The target was the enamine/imine deaminase from Pseudomonadota.

Target sequence: MKPETIHPEGWAPALGYSNGMLMPDGTLHIGGQIGWDKDKNFVEGGFIAQMEQALANIAEIVRAAGGDVTDVGRLTWFVKDKAEYLAHQREVGQAYRRVFGKHFPAMSMLIVQDLVEDDALIEIEATAFIAPST

Starting nanobody, numbered sequentially along its chain: EVQLVESGGGLVQPGGSLRLSCAASGFEVMFEKMSWVRQAPGKGLEWIGRIYVFGFLKYNPSLKSLVTISRDNSKNTLYLQMNSLRAEDTATYYCARDRDGDIGDLGGFDIWGQGTTVTVSS

Backbone model:
Amino acid sequence: MKPETIHPEGWAPALGYSNGMLMPDGTLHIGGQIGWDKDKNFVEGGFIAQMEQALANIAEIVRAAGGDVTDVGRLTWFVKDKAEYLAHQREVGQAYRRVFGKHFPAMSMLIVQDLVEDDALIEIEATAFIAPST
Amino acid sequence: EVQLVESGGGLVQPGGSLRLSCAASGFEVMFEKMSWVRQAPGKGLEWIGRIYVFGFLKYNPSLKSLVTISRDNSKNTLYLQMNSLRAEDTATYYCARDRDGDIGDLGGFDIWGQGTTVTVSS
């Protein structure tokens, strides 16, 4: 069997990448998500708003594959400004809780010098497992 | 009601080890910045260390080799492991919810436990 491209309904075209690739074994590879909405417009509100939107985008991709956020096994975070994370811990926690609840996957957080999209403050990639249909 | 309850204190001999617990209710520690703080008899507060959302740890450099902070999100509990204890580690130990956005204020912690007392003595 071949991998299936996952693209949530109504999202702008990816144009050279996939938002998700669902492998026959149930592994879902979720491409890095940045703080823009389904129409590729960056949300207002800075780091926290972009973080929440990137997490919401991951959740939508997982749901489009037939899963839920509790199926996410790994998040890798790419953050431009470490100080935004360290200084706003309450807001980080609240935003995370709104999207992932109490689900706590394996995580790495890395500080990067830049992201390809000029307005991106954060990018998050993920891996999930979607149980195959019987 | 928001509450923090420390436990695990007691009498321990020099060179011994002790694990303190901090059980939270009314909020989840996994979404908060949390600190351990101690106060020796007749002394001021001494910050021990901090755990951030997603588990990043920062320690007081003078205590870094003696302590380890951990968290069990499923039990909503923060821990302080202390090793190689000395008489000068005798203190009341507190956990606290850390709101360090209150710049220049030692009271930048908004919720405190009642504390648990550790006595290091032969």

Every structure and every effect on binding described here came from computation, not experiment.

## Mutant 1

We began with Glu28Ser + Tyr52Glu. In the binder's CDR1, Glu28 had formed salt bridges with target Arg97 and Lys102, while Tyr52 in CDR2 had rested against target Tyr85, Leu86 and Gln89.

The pair was predicted to impair binding severely, and no reliable pose emerged. Removing a charge partner while replacing an aromatic ring with a carboxylate probably weakened both loops' hold.

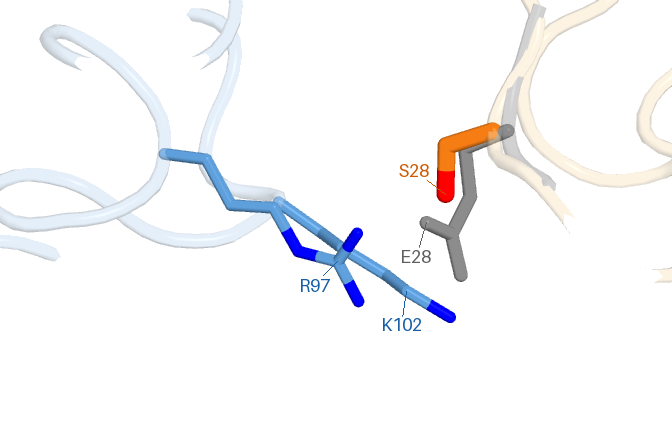
Glu28Ser, overlaid on the earlier pose near target Arg97 and Lys102, with the old side chain gray, the new one orange and target residues blue. Each close-up shows one of several predicted models, with close polar atoms joined by dashes; the description keeps to bonds found in a majority of the models.

## Mutant 2

Next came Phe31Leu + Val53Leu + Phe54Tyr. Phe31 in CDR1 had touched target Gly93, Arg97 and Lys102. In CDR2, Val53 had met target Gln89 and Gly93, and Phe54 had nestled among target Trp77, Tyr85, Val92, Tyr96, Phe104, Met107 and Met109.

These edits were expected to reduce affinity sharply. The binder could not be placed with confidence, but a hydroxyl may have been costly in that hydrophobic pocket.

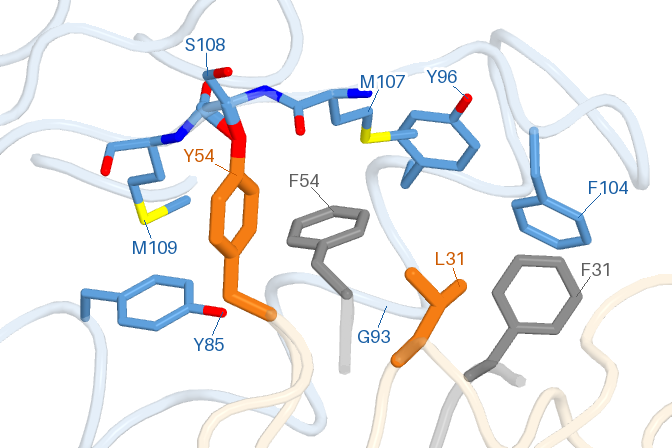
Phe54Tyr + Phe31Leu, with target residues including Tyr85, Tyr96, Phe104 and Met107.

## Mutant 3

Lys33Leu + Tyr52Val + Val53Asn changed CDR1 and CDR2 residues that had all touched target Gln89, with Val53 also hydrogen-bonding to it through its backbone.

Predicted binding was greatly impaired, leaving no trustworthy pose. Lost aromatic surface at position 52 and added polarity at 53 were plausible causes.

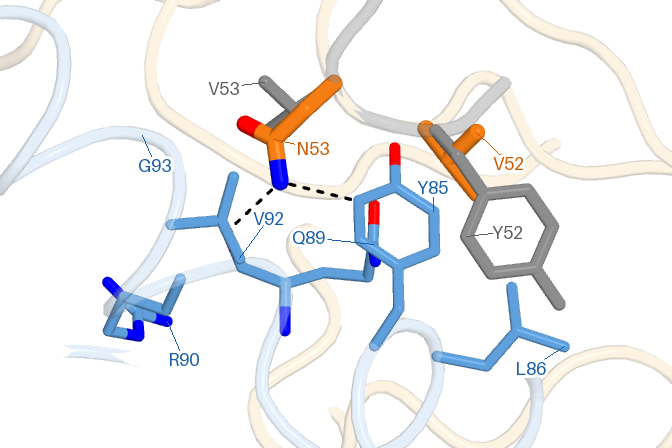
Val53Asn + Tyr52Val beside target Tyr85, Leu86, Gln89 and Gly93.

## Mutant 4

In Glu32Asp + Asp98Asn, neither original residue, in CDR1 or CDR3, had made steady contact with the target.

The pair was expected to enhance affinity, and this mutant replaced the starting design as the incumbent. Asp32 formed a salt bridge with target Arg90, and the Asn98 backbone hydrogen-bonded to the same arginine. Binder Arg97 also settled against it, binder Lys33 hydrogen-bonded to the target's Leu86 backbone, and binder Ile103 reached target Ala87, though Glu28 lost its packing against target Lys102. Shortening one acid and neutralizing another apparently reseated the loops around Arg90.

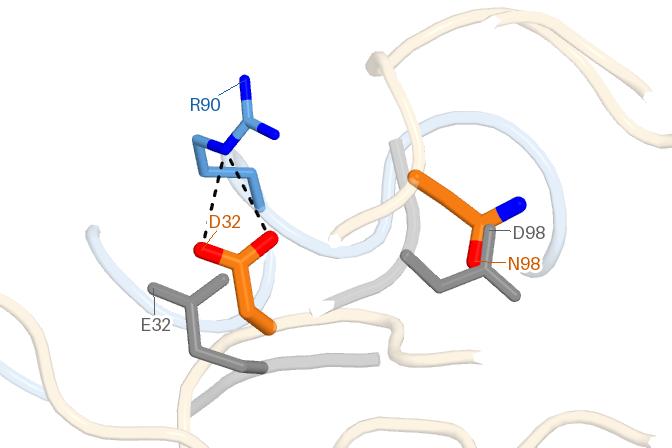
Glu32Asp + Asp98Asn with target Arg90.

## Mutant 5

Phe31Ile + Asp32Arg altered neighbors in CDR1. Phe31 had spanned target Gly93, Arg97, Lys102 and Phe104, and Asp32 had paired with target Arg90.

A large reduction in affinity was expected. Ile31 reached only Gly93, and Arg32 put a positive charge beside Arg90. The smaller side chain and the switch from attraction to repulsion probably both contributed.

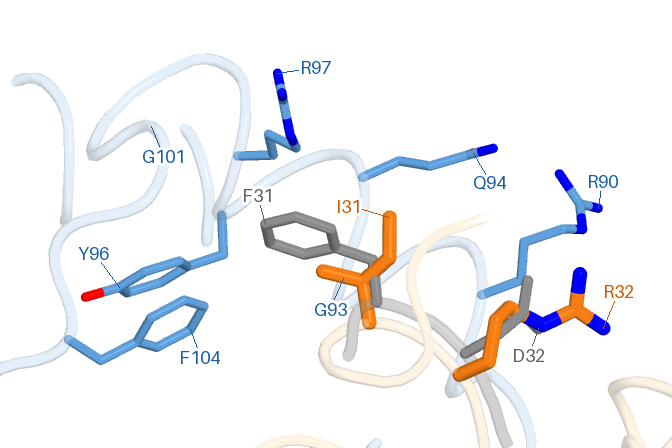
Phe31Ile + Asp32Arg near target Arg90, Gly93, Arg97 and Phe104.

## Mutant 6

Then came Lys33Leu + Val53Asn + Gly101Thr. Lys33 had bonded to the target's Leu86 backbone, Val53 had lain against target Gln89 and Gly93, and Gly101 in CDR3 had shared a main-chain hydrogen bond with target Ala87.

The combination was predicted to impair binding. Leu33 lost the bond to Leu86, and Thr101 only grazed Ala87. Asn53 traded its packing for new hydrogen bonds to target Tyr85 and Gln89, which seemingly did not repay the losses.

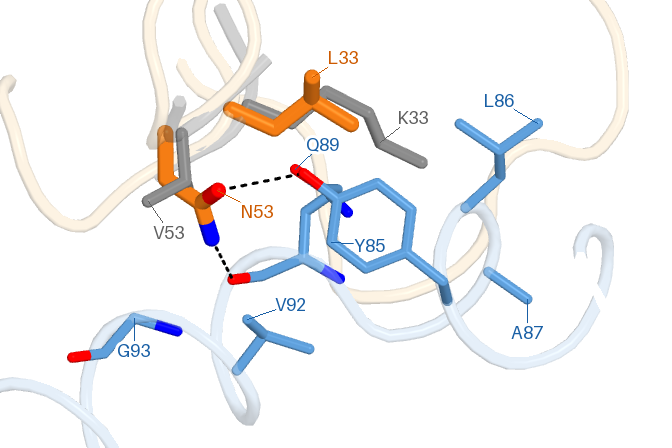
Val53Asn + Lys33Leu with target Tyr85, Leu86, Gln89 and Gly93.

## Mutant 7

Asp32Thr + Phe54Ser + Arg97Tyr replaced the ring in the hydrophobic pocket, along with binder Asp32 and Arg97, which had both contacted target Arg90.

Binding was predicted to suffer badly, and no dependable pose was found. Serine was probably too small and polar for the pocket, and threonine lacked the charge for a salt bridge.

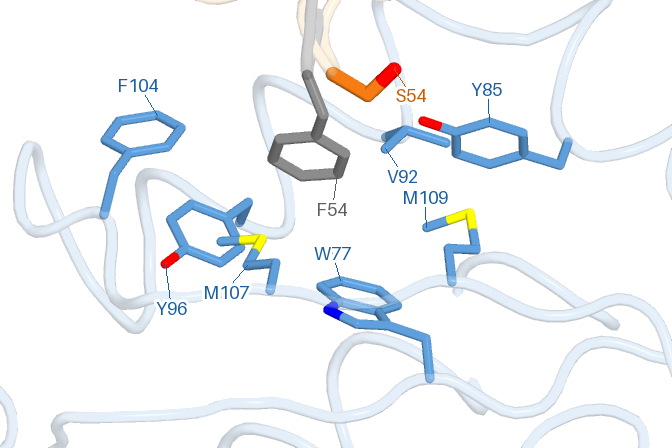
Phe54Ser, overlaid on the earlier pose among target residues including Trp77, Tyr96, Phe104 and Met109.

## Mutant 8

Arg97Gln + Asp100Ala + Gly101Phe all fell within CDR3. Binder Arg97 had leaned on target Arg90, Asp100 had hydrogen-bonded to the target backbone at Gln89, Arg90 and Glu91, and Gly101 had bonded to target Ala87.

This mutant was expected to reduce affinity greatly. Gln97 scarcely reached Arg90, Ala100 had no steady contact, and Phe101 touched target Ala87 and His88 without the main-chain bond. Aspartate is well suited to capping backbone amides at the start of a helix, and losing that arrangement likely outweighed any relief of charge repulsion.

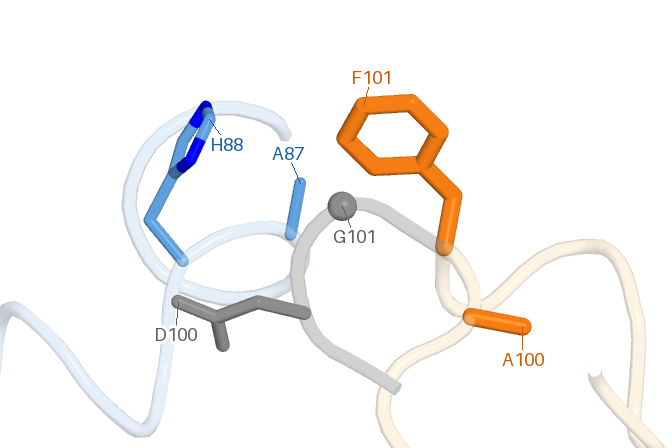
Asp100Ala + Gly101Phe near target Ala87 and His88, with the old binder overlaid on the new pose.

## Mutant 9

With Arg99Lys + Gly101Asp we stayed in CDR3, where Arg99 had only brushed target Arg90 and Gly101 had held the backbone of target Ala87.

The edits were predicted to impair binding. Lys99 remained marginal, Asp101 lost the hydrogen bond, and binder Ile103 slipped off Ala87. As with threonine earlier, a side chain at 101 may have disturbed a loop shape that favored glycine.

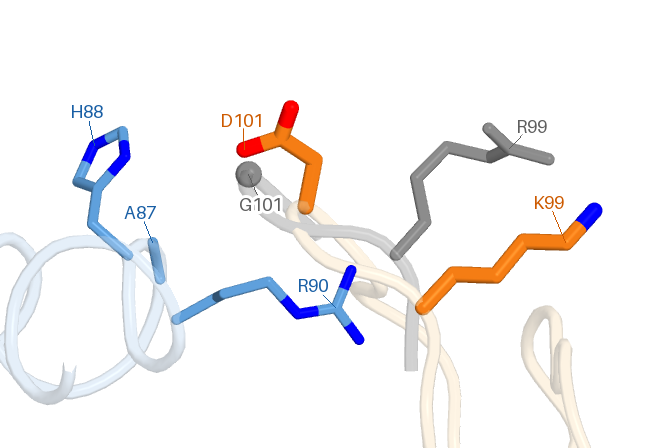
Gly101Asp + Arg99Lys with target Ala87, His88 and Arg90.

## Mutant 10

Glu28Tyr + Asp100Trp exchanged acids for aromatics. Glu28 had paired with target Arg97 and Lys102, and Asp100 had engaged the target backbone from Gln89 to Glu91.

Expected affinity fell steeply, with no credible pose to inspect. Bulky rings presumably could not substitute for those carboxylate interactions.

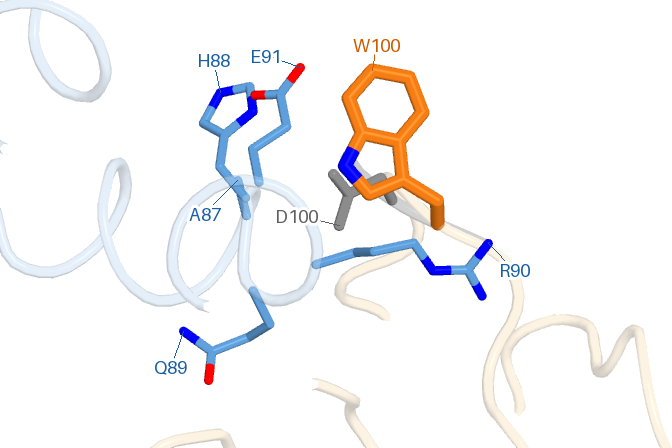
Asp100Trp beside target residues Ala87 through Glu91.

## Mutant 11

The next set was Phe56Tyr + Arg99Lys + Ile103Leu. Phe56 in CDR2 had contacted target Leu86, while in CDR3 Arg99 had skimmed target Arg90 and Ile103 had touched target Ala87.

Together they were predicted to improve binding, making this the incumbent. Tyr56 stayed on Leu86, Lys99 still hardly met Arg90, and Leu103 had no steady contact. The contacts did not explain the gain.

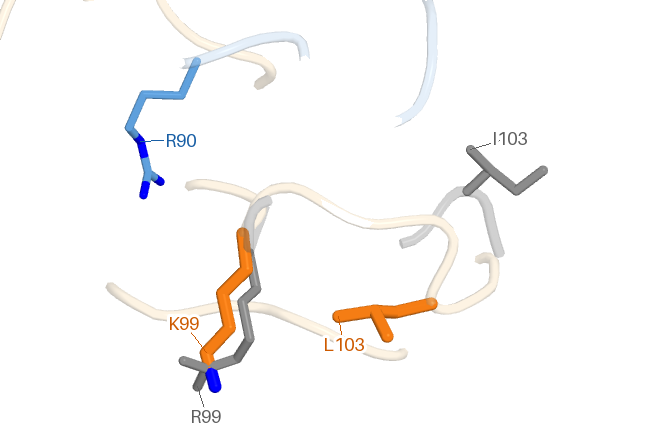
Ile103Leu + Arg99Lys near target Arg90, with the old binder overlaid on the new pose.

## Mutant 12

Glu28Tyr + Val53Leu + Asp110Gln involved every CDR. Glu28 had formed salt bridges with target Arg97 and Lys102, as had Asp110 with target Arg90, and Val53 had sat against target Gln89 and Gly93.

The mutant was expected to reduce affinity substantially. Tyr28 merely lay against its basic partners, and Gln110 offered Arg90 only a hydrogen bond. Leu53 reached target Val92, while binder Phe54 lost touch with Val92 and Tyr85, suggesting crowding at the pocket on top of lost charge pairing.

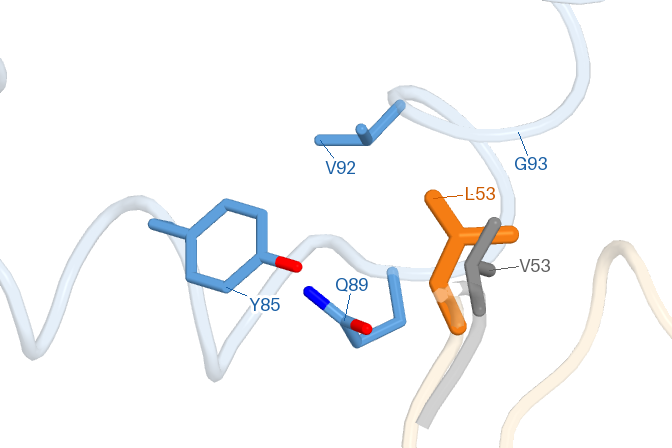
Val53Leu with target Tyr85, Gln89, Val92 and Gly93.

## Mutant 13

Phe31Thr + Phe54Tyr revisited the ring lying across target Gly93, Arg97, Lys102 and Phe104, and the ring in the pocket.

Severely impaired binding was predicted, and the pose was unresolved. Threonine probably covered too little surface. Tyr54 again came with another edit, so the cost of its hydroxyl remained uncertain.

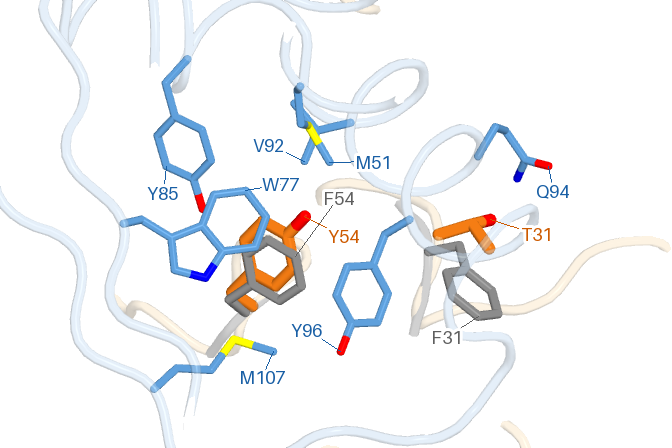
Phe54Tyr + Phe31Thr, overlaid on the earlier pose near target Trp77, Tyr85, Val92 and Tyr96.

## Mutant 14

In Tyr52Ile + Phe54Val, branched aliphatic residues replaced CDR2 aromatics. Tyr52 had covered target Leu86 and Gln89, and Phe54 had occupied the pocket.

The pair was expected to reduce affinity drastically. No convincing pose remained, but the result suggested that hydrophobicity was insufficient without the size and shape of a ring at one or both sites.

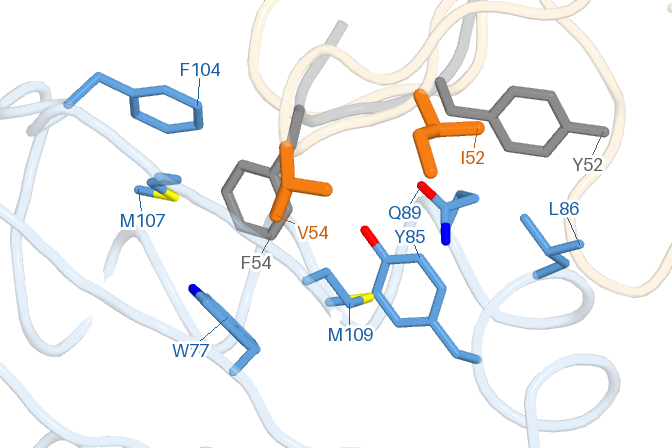
Phe54Val + Tyr52Ile among target residues including Trp77, Leu86, Gln89 and Met107.

## Mutant 15

Lys33Ala + Gly104Ala followed. Lys33 had touched target Gln89 and bonded to the target's Leu86 backbone, whereas Gly104 in CDR3 had made no steady contact.

This mutant was predicted to improve binding and became the incumbent. Ala33 kept the Gln89 contact without the hydrogen bond. Ala104 still had no steady partner, but neighboring Leu103 now rested on target Leu86 and Ala87. Trimming the lysine may have made room, or Ala104 may have stiffened the loop.

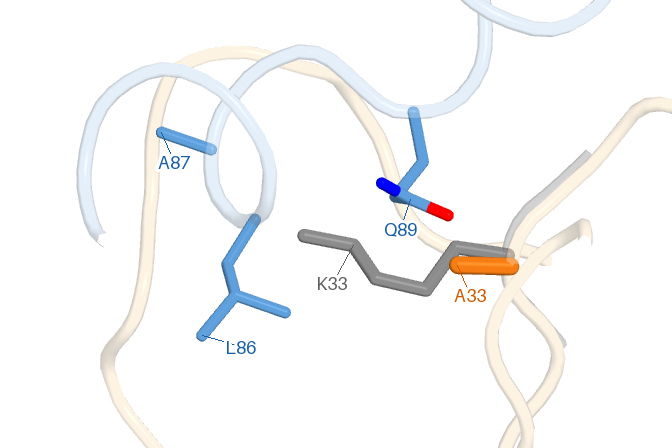
Lys33Ala with target Leu86, Ala87 and Gln89.

## Mutant 16

In Phe31Tyr + Lys99Trp + Gly101Ile, Phe31 had covered the patch around target Gly93 and Phe104, Lys99 had grazed target Arg90, and binder Gly101 had bonded to target Ala87.

The edits were expected to reduce affinity. Tyr31 gained hydrogen bonds to the backbone of the target's Gly101 and Lys102. However, Trp99 found no steady contact, Ile101 touched target Gln89 instead of bonding to Ala87, and binder Asn98 lost its bond to Arg90. Disruption of CDR3 probably outweighed any benefit in CDR1.

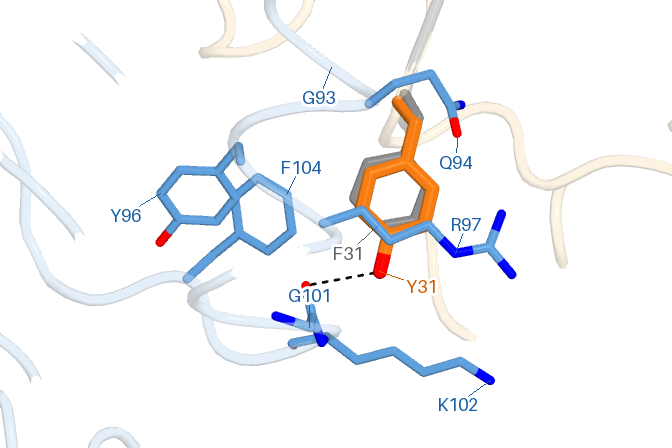
Phe31Tyr near target Gly93, Arg97, Gly101, Lys102 and Phe104.

## What the predictions favored

The best design was mutant 15, carrying Glu32Asp + Lys33Ala + Phe56Tyr + Asp98Asn + Arg99Lys + Ile103Leu + Gly104Ala. It was expected to enhance affinity greatly over the start, and its interface was modelled with moderate confidence.

Final sequence: EVQLVESGGGLVQPGGSLRLSCAASGFEVMFDAMSWVRQAPGKGLEWIGRIYVFGYLKYNPSLKSLVTISRDNSKNTLYLQMNSLRAEDTATYYCARNKDGDLADLGGFDIWGQGTTVTVSS

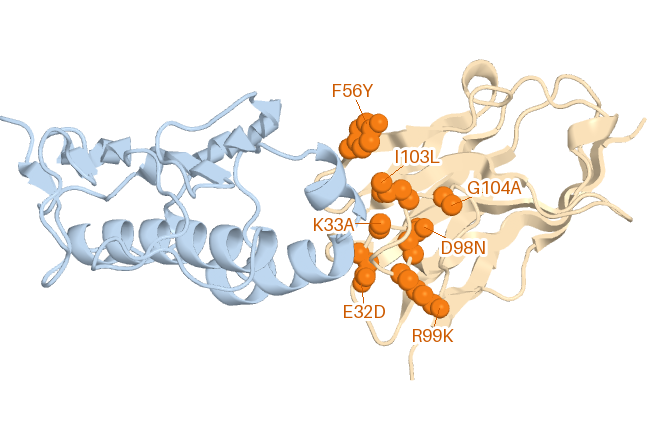
The final complex, with the target pale blue, the binder pale orange and side chains that differ from the start as orange spheres.

The predictions favored a binder with an aromatic core: Phe54 in the target's hydrophobic pocket, Phe31 across target Gly93 and Phe104, and Tyr52 over target Leu86 and Gln89, with a compact Val53 alongside. Around that core they favored acids facing the target's basic residues, with Glu28 toward target Arg97 and Lys102, and Asp32 and Asp110 toward target Arg90. In CDR3, Asn98 also engaged Arg90, while Asp100 and Gly101 hydrogen-bonded to the target backbone.

Modest changes at binder positions 33, 56, 99, 103 and 104 were accommodated. The predictions disfavored combinations that shrank the core rings, added a hydroxyl at 54, made 53 larger or polar, removed the contacting acids or put a side chain at 101. Because every mutant combined edits, each of these single-position preferences remained an inference.